# Mutating an antibody Fv against a glyoxalase-family protein

The target was glyoxalase/bleomycin resistance protein/dioxygenase: MTANTTTATETEAALNIDGEHIFHLAIPTDDIDAAEAFYIDGMGAKKARRKDDRLTMDFYGDQIVCHKASPEDIDEDVTMYPRHFGMTFTDEADFEALVERAETHDLPFFEEPMRRFEGEHDEHRTFFLRDPSNNLLEFKWYENNENMY

The starting Fv, numbered sequentially along each chain (H: heavy, L: light; target residues unprefixed), was: VH: DVQLQESGPSLVKPSQTLSLTCSVTGDTDGVQTLSWIRKFPGNRLEYMGFVDFEGEAEYNPSLKSRISITRDTSKNQYYLDLNSVTTEDTATYYCANQIAEYWGQGTLVTVSA VL: DIVLTQSPATLSVTPGNSVSLSCRASQSVSRYFHWYQQKSHESPRLLIKYISKLESGIPSRFSGSGSGTDFTLSINSVETEDFGMYFCQQSYSLPWTFGGGTKLEIK

In silico complex, binder last:
């Protein structure tokens, strides 16, 4: 049982993870009830469990945990840099479904849907939502899925 | 509340560069992508282009060879440069946010010898 | 470019009556369709975004409907302050385009 050996003088292959895995992210919230309303009722993510100090959700197949934080730990002056998170959809219909849901549930857009780099290799559509604790979420769909990487 | 205001010359000679500034005041976080739109005599509106939240610009292809839209986030100012103007560029020029909830008051620019 | 064709070009109406303004796109713009009003000597004002979402502060007598390529702005019981130009706009594909406008005027 020797580890995979690469030659020291050649490019080493990236680590290949063969098993199933999901992404995990923890984000702060200063109001768990508002977070549940935004993510579960508004965005249609699936509630996994809730405790006094956290809400765990199935976020379109990945795990997001909202951790209760003090109000002073929540940024009041938000910009999309350096931090935002979200989802790149591979199906345009899923992207459009979330846009429609955001409109019908009055979810606050930080940036309205727009097309970027139209006609170019990395052409994609994007929008941003702002959650109740000023976390910024970006959702994308690439015109050509092969170009998302 | 967000306020947008255009400033620049009201008269430009043919072949010169038209340069306008849009100043954003109030809740400046409400403007991440800024657009330039112009209204010609006869009530035709034309979307000129925008500079987005990453500073990348997208232009109307009909203007792409002579337009530049840029920003200075430290001043909350956005700039339009339109090169090689002709009398056909006479219009009222507006800055606006994306899906133009907020509009500047507009500035009439006349291109005349 | 996606061409937006507004009809009629001019619509004369007596205050109190209802009207509908039409906008047709040369190809589908999905839900990325918006309506603006512009009165004399004023900047354009967003009325409705995403086909039917009424903007804050816009009277409920305004409504939008349609899908894909055919869109309608309706004004129930027109008031004197409603006279002016109305423009449709698509934000589906660059360049974003406006319709040619419909002038709403007193009959």
């Amino acid at each position: 049982m020797t580890a995979n050996t690469t030659t020291a003088t050649e490019t080493e292959a990236a680590l290949n993870i063969d098993g199933e895995h999901i992404f995990h992210l923890a984000i702060p919230t200063d109001d768990i009830d508002a977070a549940e309303a935004f993510y579960i009722d508004g965005m249609g993510a699936k509630k996994a469990r809730r405790k006094d100090d956290r809400l765990t959700m199935d976020f379109y197949g990945d795990q997001i945990v909202c951790h209760k934080a003090s109000p002073e730990d929540i940024d009041e002056d938000v910009t999309m840099y350096p931090r935002h998170f979200g989802m790149t959809f591979t199906d345009e219909a899923d992207f459009e479904a979330l846009v429609e849901r955001a409109e019908t549930h009055d979810l606050p857009f930080f940036e309205e849907p727009m097309r970027r780099f139209e006609g170019e290799h990395d052409e994609h559509r994007t929008f941003f939502l702002r959650d109740p604790s000023n976390n910024l979420l970006e959702f994308k769909w690439y015109e050509n899925n092969e170009n998302m990487y | 509340d967000v306020q947008l205001q255009e400033s620049g010359p009201s008269l430009v000679k043919p072949s010169q560069t038209l340069s306008l500034t849009c100043s954003v005041t109030g809740d400046t976080d409400g403007v991440q992508t800024l657009s330039w739109i112009r209204k010609f005599p006869g009530n035709r509106l034309e979307y000129m282009g925008f500079v987005d939240f990453e500073g990348e610009a997208e232009y109307n292809p009909s203007l792409k060879s002579r337009i530049s839209i840029t920003r200075d986030t430290s001043k909350n100012q956005y700039y339009l440069d339109l090169n090689s103007v002709t009398t056909e560029d006479t219009a009222t020029y507006y800055c606006a946010n994306q899906i133009a909830e907020y509009w500047g008051q507009g500035t009439l620019v006349t291109v005349s010898a | 470019d996606i061409v937006l064709t507004q009809s009629p070009a001019t619509l004369s109406v007596t205050p109190g009556n209802s009207v509908s303004l039409s906008c047709r796109a040369s190809q589908s713009v999905s839900r990325y369709f918006h309506w603006y009003q512009q009165k004399s000597h004023e900047s354009p004002r967003l009325l409705i975004k995403y086909i039917s979402k009424l903007e804050s502060g816009i009277p409920s007598r305004f409504s939008g409907s349609g899908s894909g390529t055919d869109f309608t702005l309706s004004i129930n019981s027109v008031e004197t302050e409603d006279f002016g130009m109305y423009f449709c706009q698509q934000s589906y594909s660059l360049p974003w385009t406006f319709g040619g406008g419909t002038k709403l005027e007193i009959k």

All structures and outcomes here were computed, not measured in an assay.

(1) The first variant was L:R31→M/L:Y50→E. The arginine had rested on E100, while the tyrosine lay against E103 and P113 and hydrogen-bonded to E112. Predicted affinity roughly equalled that of the starting design, which remained the template. The methionine covered V99 and E100, perhaps offsetting the glutamate's unfavorable proximity to E103 and E112.

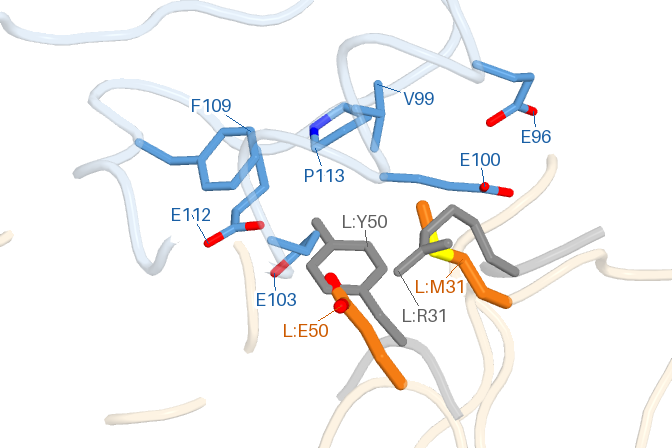
L:Y50→E and L:R31→M near V99, E100, E103 and E112, with old side chains gray, new ones orange and target residues blue. Each close-up shows one of several predicted models, with close polar atoms joined by dashes; a bond that most other predictions lack is treated as absent in the text.

(2) H:D29→S/L:S93→D replaced an aspartate close to the like-charged D77 and a serine hydrogen-bonded to E118. The Fv was predicted to bind much as before. H:S29 found no steady partner, and L:D93 formed a salt bridge with R115, which lost its bond to the L:Y92 backbone. Gains and losses may have cancelled.

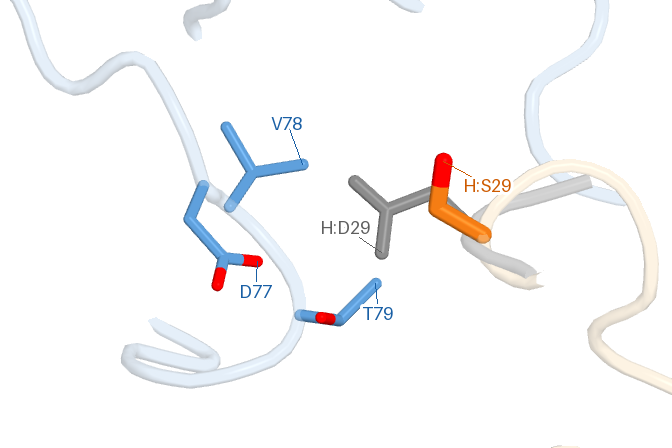
H:D29→S beside D77, V78 and T79.

(3) H:F53→M/L:Y32→D removed two aromatics. The phenylalanine had nestled among M80, M114, R116, T126 and F128; the tyrosine had touched P113 and hydrogen-bonded to E96 and R125. Together the mutations disfavored predicted binding. The variant could not be placed reliably, so lost ring packing is only a plausible explanation.

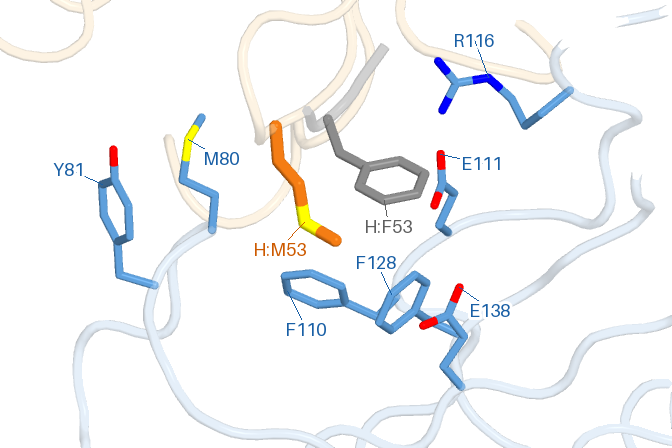
H:F53→M with M80, R116 and F128.

(4) Next came H:D29→I/L:W96→Y, changing the aspartate near D77 and a tryptophan that grazed M114. The computed verdict was an improved binder, and it became the template. H:I29 packed against V78 and F110, whereas L:Y96 only brushed R115. Trading charge repulsion for hydrophobic contact probably helped, though neither mutation was tested alone.

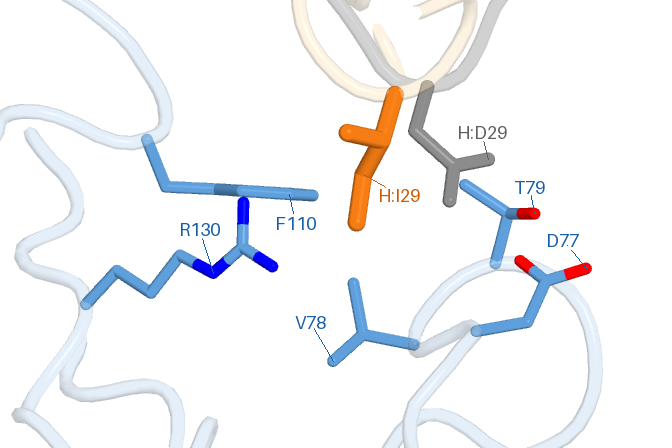
H:D29→I among D77, V78 and F110.

(5) H:F53→Y/L:Y50→W enlarged two rings, the first lying against E111, M114, R116, T126 and F128, the second against E103, E112 and P113. Modelled affinity about matched the template's. H:Y53 kept its neighbors and hydrogen-bonded to R116; L:W50 reached F109 but gave up the bond to E112. Both sites apparently tolerated another aromatic.

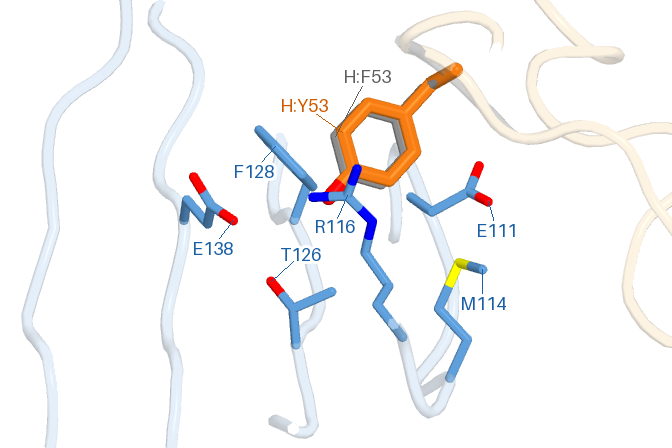
H:F53→Y against M114, R116, T126 and F128.

(6) In H:G30→L/L:L94→N, the glycine had lacked a steady contact and the leucine had held E118 through its backbone. Binding was expected to stay about the same. H:L30 gained no partner, and L:N94 kept the backbone bond, which presumably needed no particular side chain. H:I29 slipped off V78 and F110 without evident cost.

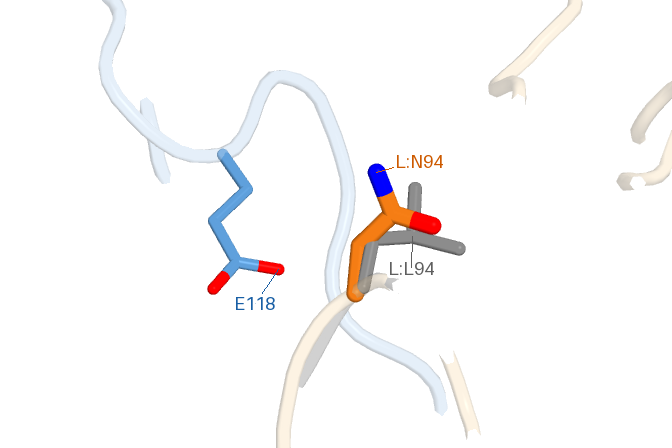
L:L94→N next to E118.

(7) H:Q98→N/L:R31→I altered a glutamine that touched M114 and bonded to the E112 and P113 backbones, and an arginine that touched V99 and paired with E100. The mutations favored predicted binding and entered the template. H:N98 hydrogen-bonded to E111 and the E112 backbone, L:I31 lay on E96 and V99, and L:S30 gained a bond to E96. Either shorter side chain may have seated the Fv better.

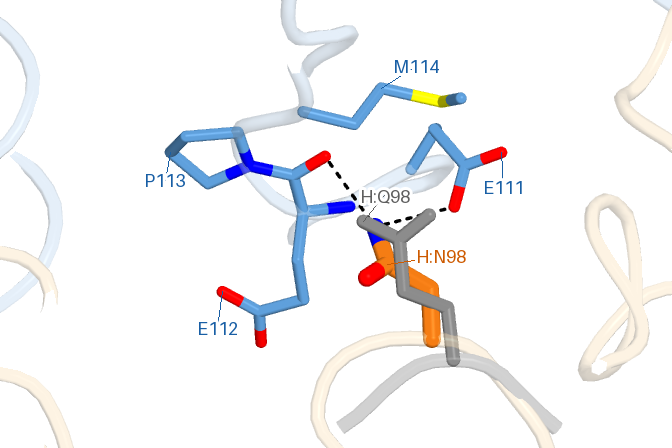
H:Q98→N alongside E111, E112, P113 and M114.

(8) H:E56→L/L:S93→D exchanged a glutamate resting on F117 and the serine bonded to E118. The prediction was an impaired binder. The leucine still touched F117, and L:D93 bridged to R115 but sat near E118, while H:E58 lost its bonds to the F117 and E118 backbones. Repulsion may have unsettled this loop, although the same aspartate had been tolerated in variant 2.

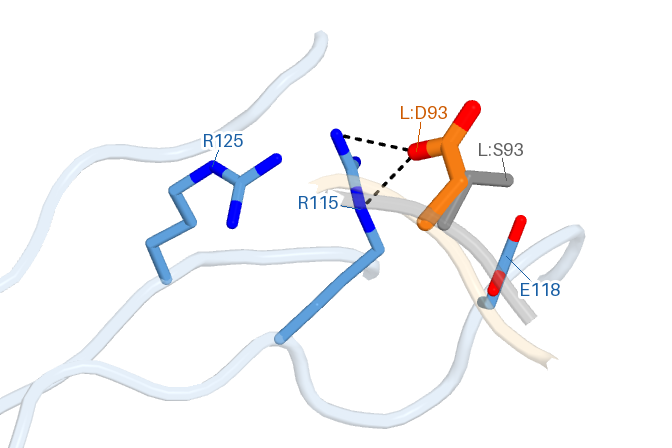
L:S93→D with R115, E118 and R125.

(9) Before H:I99→R/L:Y32→L, the isoleucine had contacted E112, and the tyrosine had bonded to E96 and leaned on R125. The variant's predicted affinity trailed the template's. H:R99 touched E112 without forming a salt bridge, and L:L32 met only P113. Losing the tyrosine's hydroxyl and ring was a likely cost.

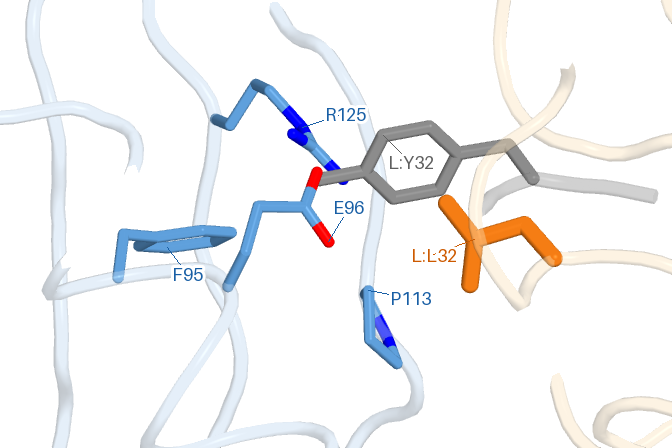
L:Y32→L near E96, P113 and R125.

(10) H:D52→P/L:Y32→F removed an aspartate salt-bridged to R116 and the hydroxyl bonded to E96. The Fv was now expected to bind less readily. The proline touched R116 and the phenylalanine P113 and R125, but neither could replace the polar interactions. H:F53 also left E111, M114 and R116, suggesting that proline had reshaped its loop.

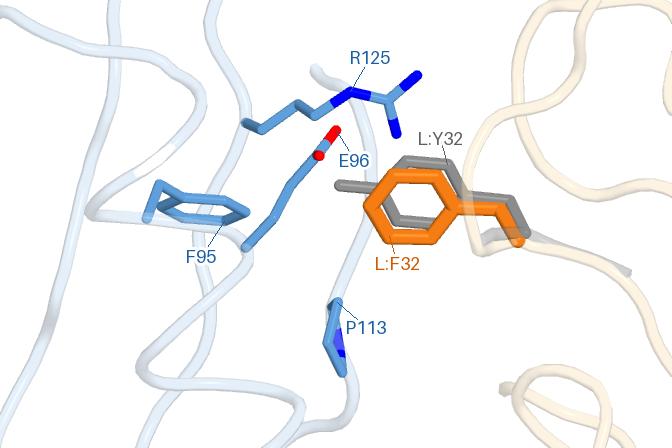
L:Y32→F beside E96, P113 and R125.

(11) H:I29→Y/H:E54→W put aromatics in place of an isoleucine on V78 and a glutamate that touched M80 and paired with R116. This disfavored modelled binding. H:Y29 merely skimmed the surface, while H:W54 lay on R116 and F128 and H:F53 again lost E111, M114 and R116. Besides forfeiting the salt bridge, tryptophan may have crowded its neighbor.

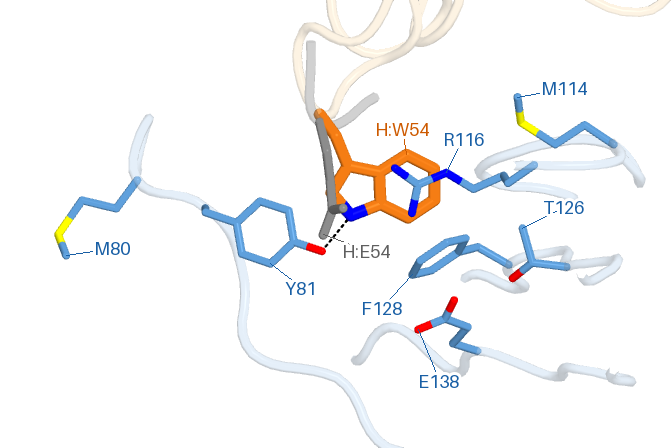
H:E54→W among M80, Y81, R116 and F128.

(12) L:S93→N/L:L94→F changed two residues hydrogen-bonded to E118, the leucine through its backbone. The computed result was a poorer binder. L:F94 kept that bond, but L:N93 turned to R115, and H:E58 came off R116. Similar losses had been tolerated earlier, so the contacts did not fully explain this.

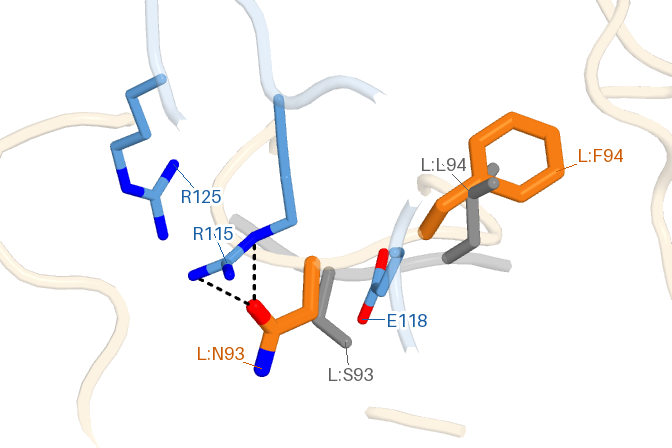
L:S93→N and L:L94→F near R115 and E118.

(13) L:S30→R/L:Y50→R replaced the serine bonded to E96 and the tyrosine that lay on E103 and P113 and bonded to E112. Predicted affinity exceeded the template's, and both mutations were carried forward. L:R30 formed salt bridges with E92 and E96; L:R50 did so with E103 and E112 while contacting V99 and P113. Long cationic side chains appeared to suit this acidic helix and the adjoining loop.

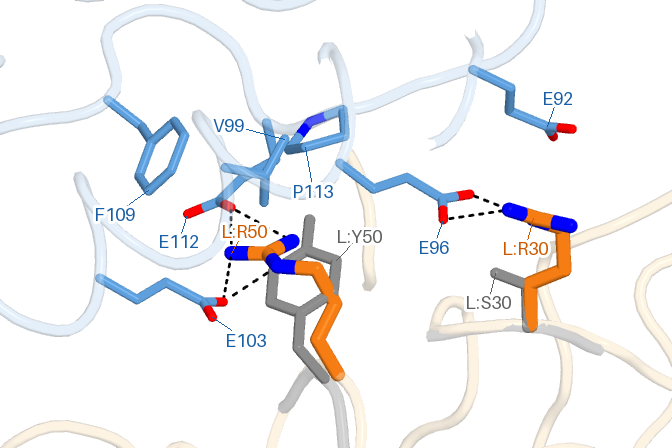
L:S30→R and L:Y50→R with E92, E96, E103 and E112.

(14) H:F50→S/L:Y96→L took away a ring resting on M114 and another that brushed R115. The Fv was predicted to bind less readily. Neither replacement made a steady contact, and H:E58 lost its packing against R116 and F117 and its bond to E118. The rings may have both covered M114 and supported neighboring residues.

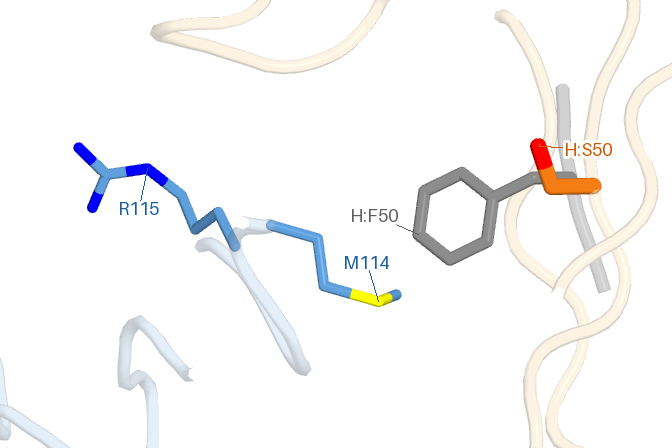
H:F50→S beside M114 and R115.

(15) H:I29→G/L:R50→Y removed the side chain on V78 and F110 and reverted the arginine paired with E103 and E112. The combination disfavored computed binding. Glycine scarcely reached F110, and tyrosine lay on E103 and P113 with no charge to offer. Either loss could have been responsible.

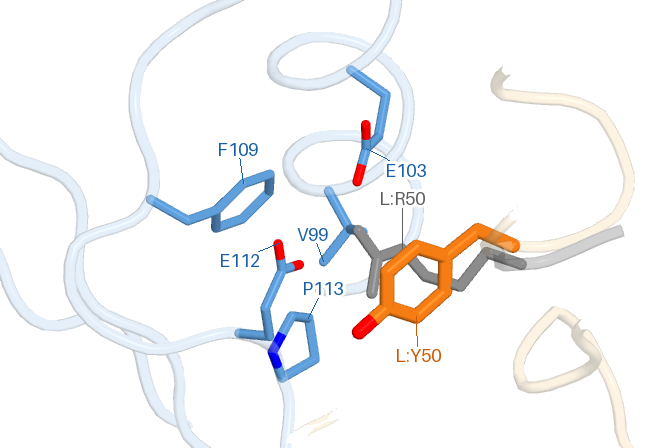
L:R50→Y near E103, E112 and P113.

(16) In H:E58→Q/L:K53→H, the glutamate had touched R116 and bonded to the F117 and E118 backbones, and the lysine had engaged E103 and salt-bridged to D106. The predicted verdict was an equivalent binder, so the template stood. Glutamine kept both backbone bonds, suggesting that charge was dispensable there, and histidine found E100 while staying on E103.

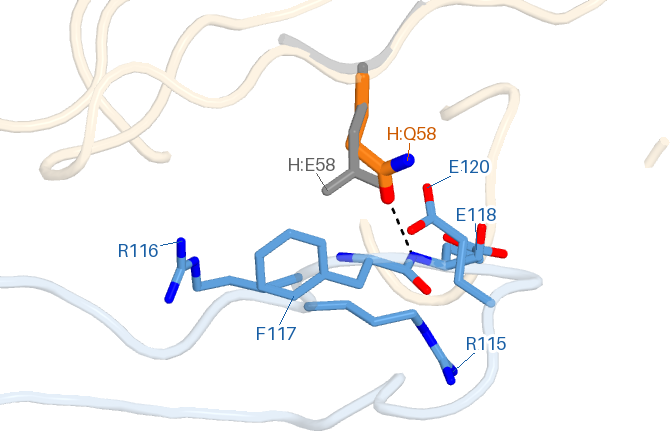
H:E58→Q along R116, F117 and E118.

(17) H:E54→D/L:I31→V shortened a glutamate bonded to Y81 and R116 and an isoleucine on E96 and V99. Expected affinity fell below the template's. The aspartate kept the same partners, whereas the valine no longer reached V99. That pointed to lost hydrophobic contact, though poorer aspartate geometry could not be excluded.

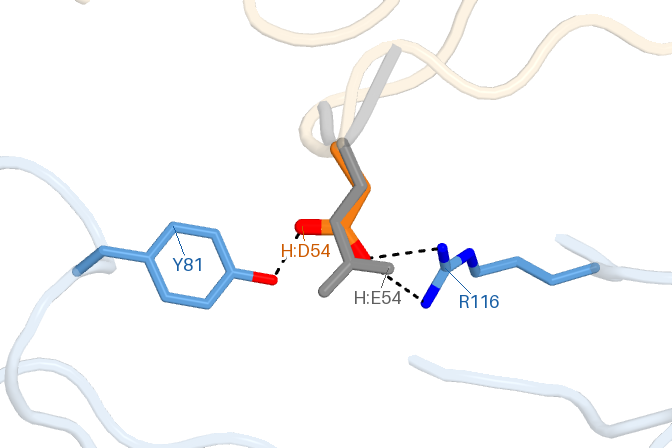
H:E54→D with Y81 and R116.

The best design was variant 13, which carried H:D29→I/H:Q98→N/L:S30→R/L:R31→I/L:Y50→R/L:W96→Y. It had a confidently modelled interface and was predicted to bind far better than the starting Fv: VH: DVQLQESGPSLVKPSQTLSLTCSVTGDTIGVQTLSWIRKFPGNRLEYMGFVDFEGEAEYNPSLKSRISITRDTSKNQYYLDLNSVTTEDTATYYCANNIAEYWGQGTLVTVSA VL: DIVLTQSPATLSVTPGNSVSLSCRASQSVRIYFHWYQQKSHESPRLLIKRISKLESGIPSRFSGSGSGTDFTLSINSVETEDFGMYFCQQSYSLPYTFGGGTKLEIK

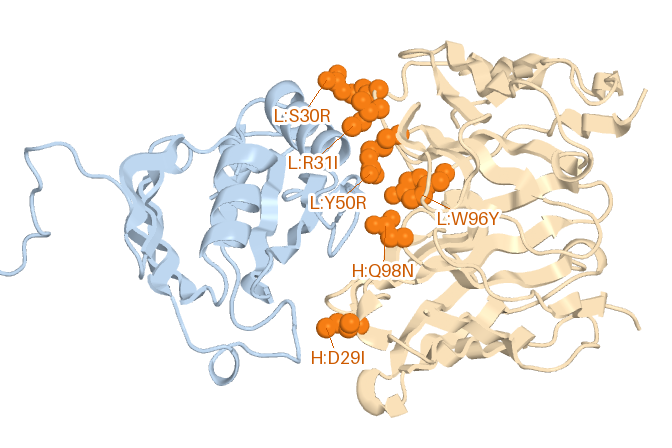
The final complex, with the target pale blue, the Fv pale orange and the mutated side chains as orange spheres.

Because the mutations came in pairs, single-position preferences remain inferences. On the light chain, the predictions favored positive charge facing the target's glutamates: arginine at L:30 for E92 and E96, and at L:50 for E103 and E112. Between them, they favored a hydrophobic residue at L:31 long enough to reach V99, and tyrosine at L:32 to engage both E96 and R125.

On the heavy chain, they favored aromatics at H:50 and H:53 over M114 and the nearby strands, acids at H:52 and H:54 around R116, isoleucine at H:29 for V78 and F110, and asparagine at H:98 for E111. The F117–E118 loop was held by glutamate or glutamine at H:58, serine at L:93 and the L:94 backbone. The changes to avoid were those found in variants predicted to bind less well, chiefly stripping the central rings or the L:Y32 hydroxyl, replacing R116's acidic partners with proline or tryptophan, and trimming the isoleucines at H:29 and L:31.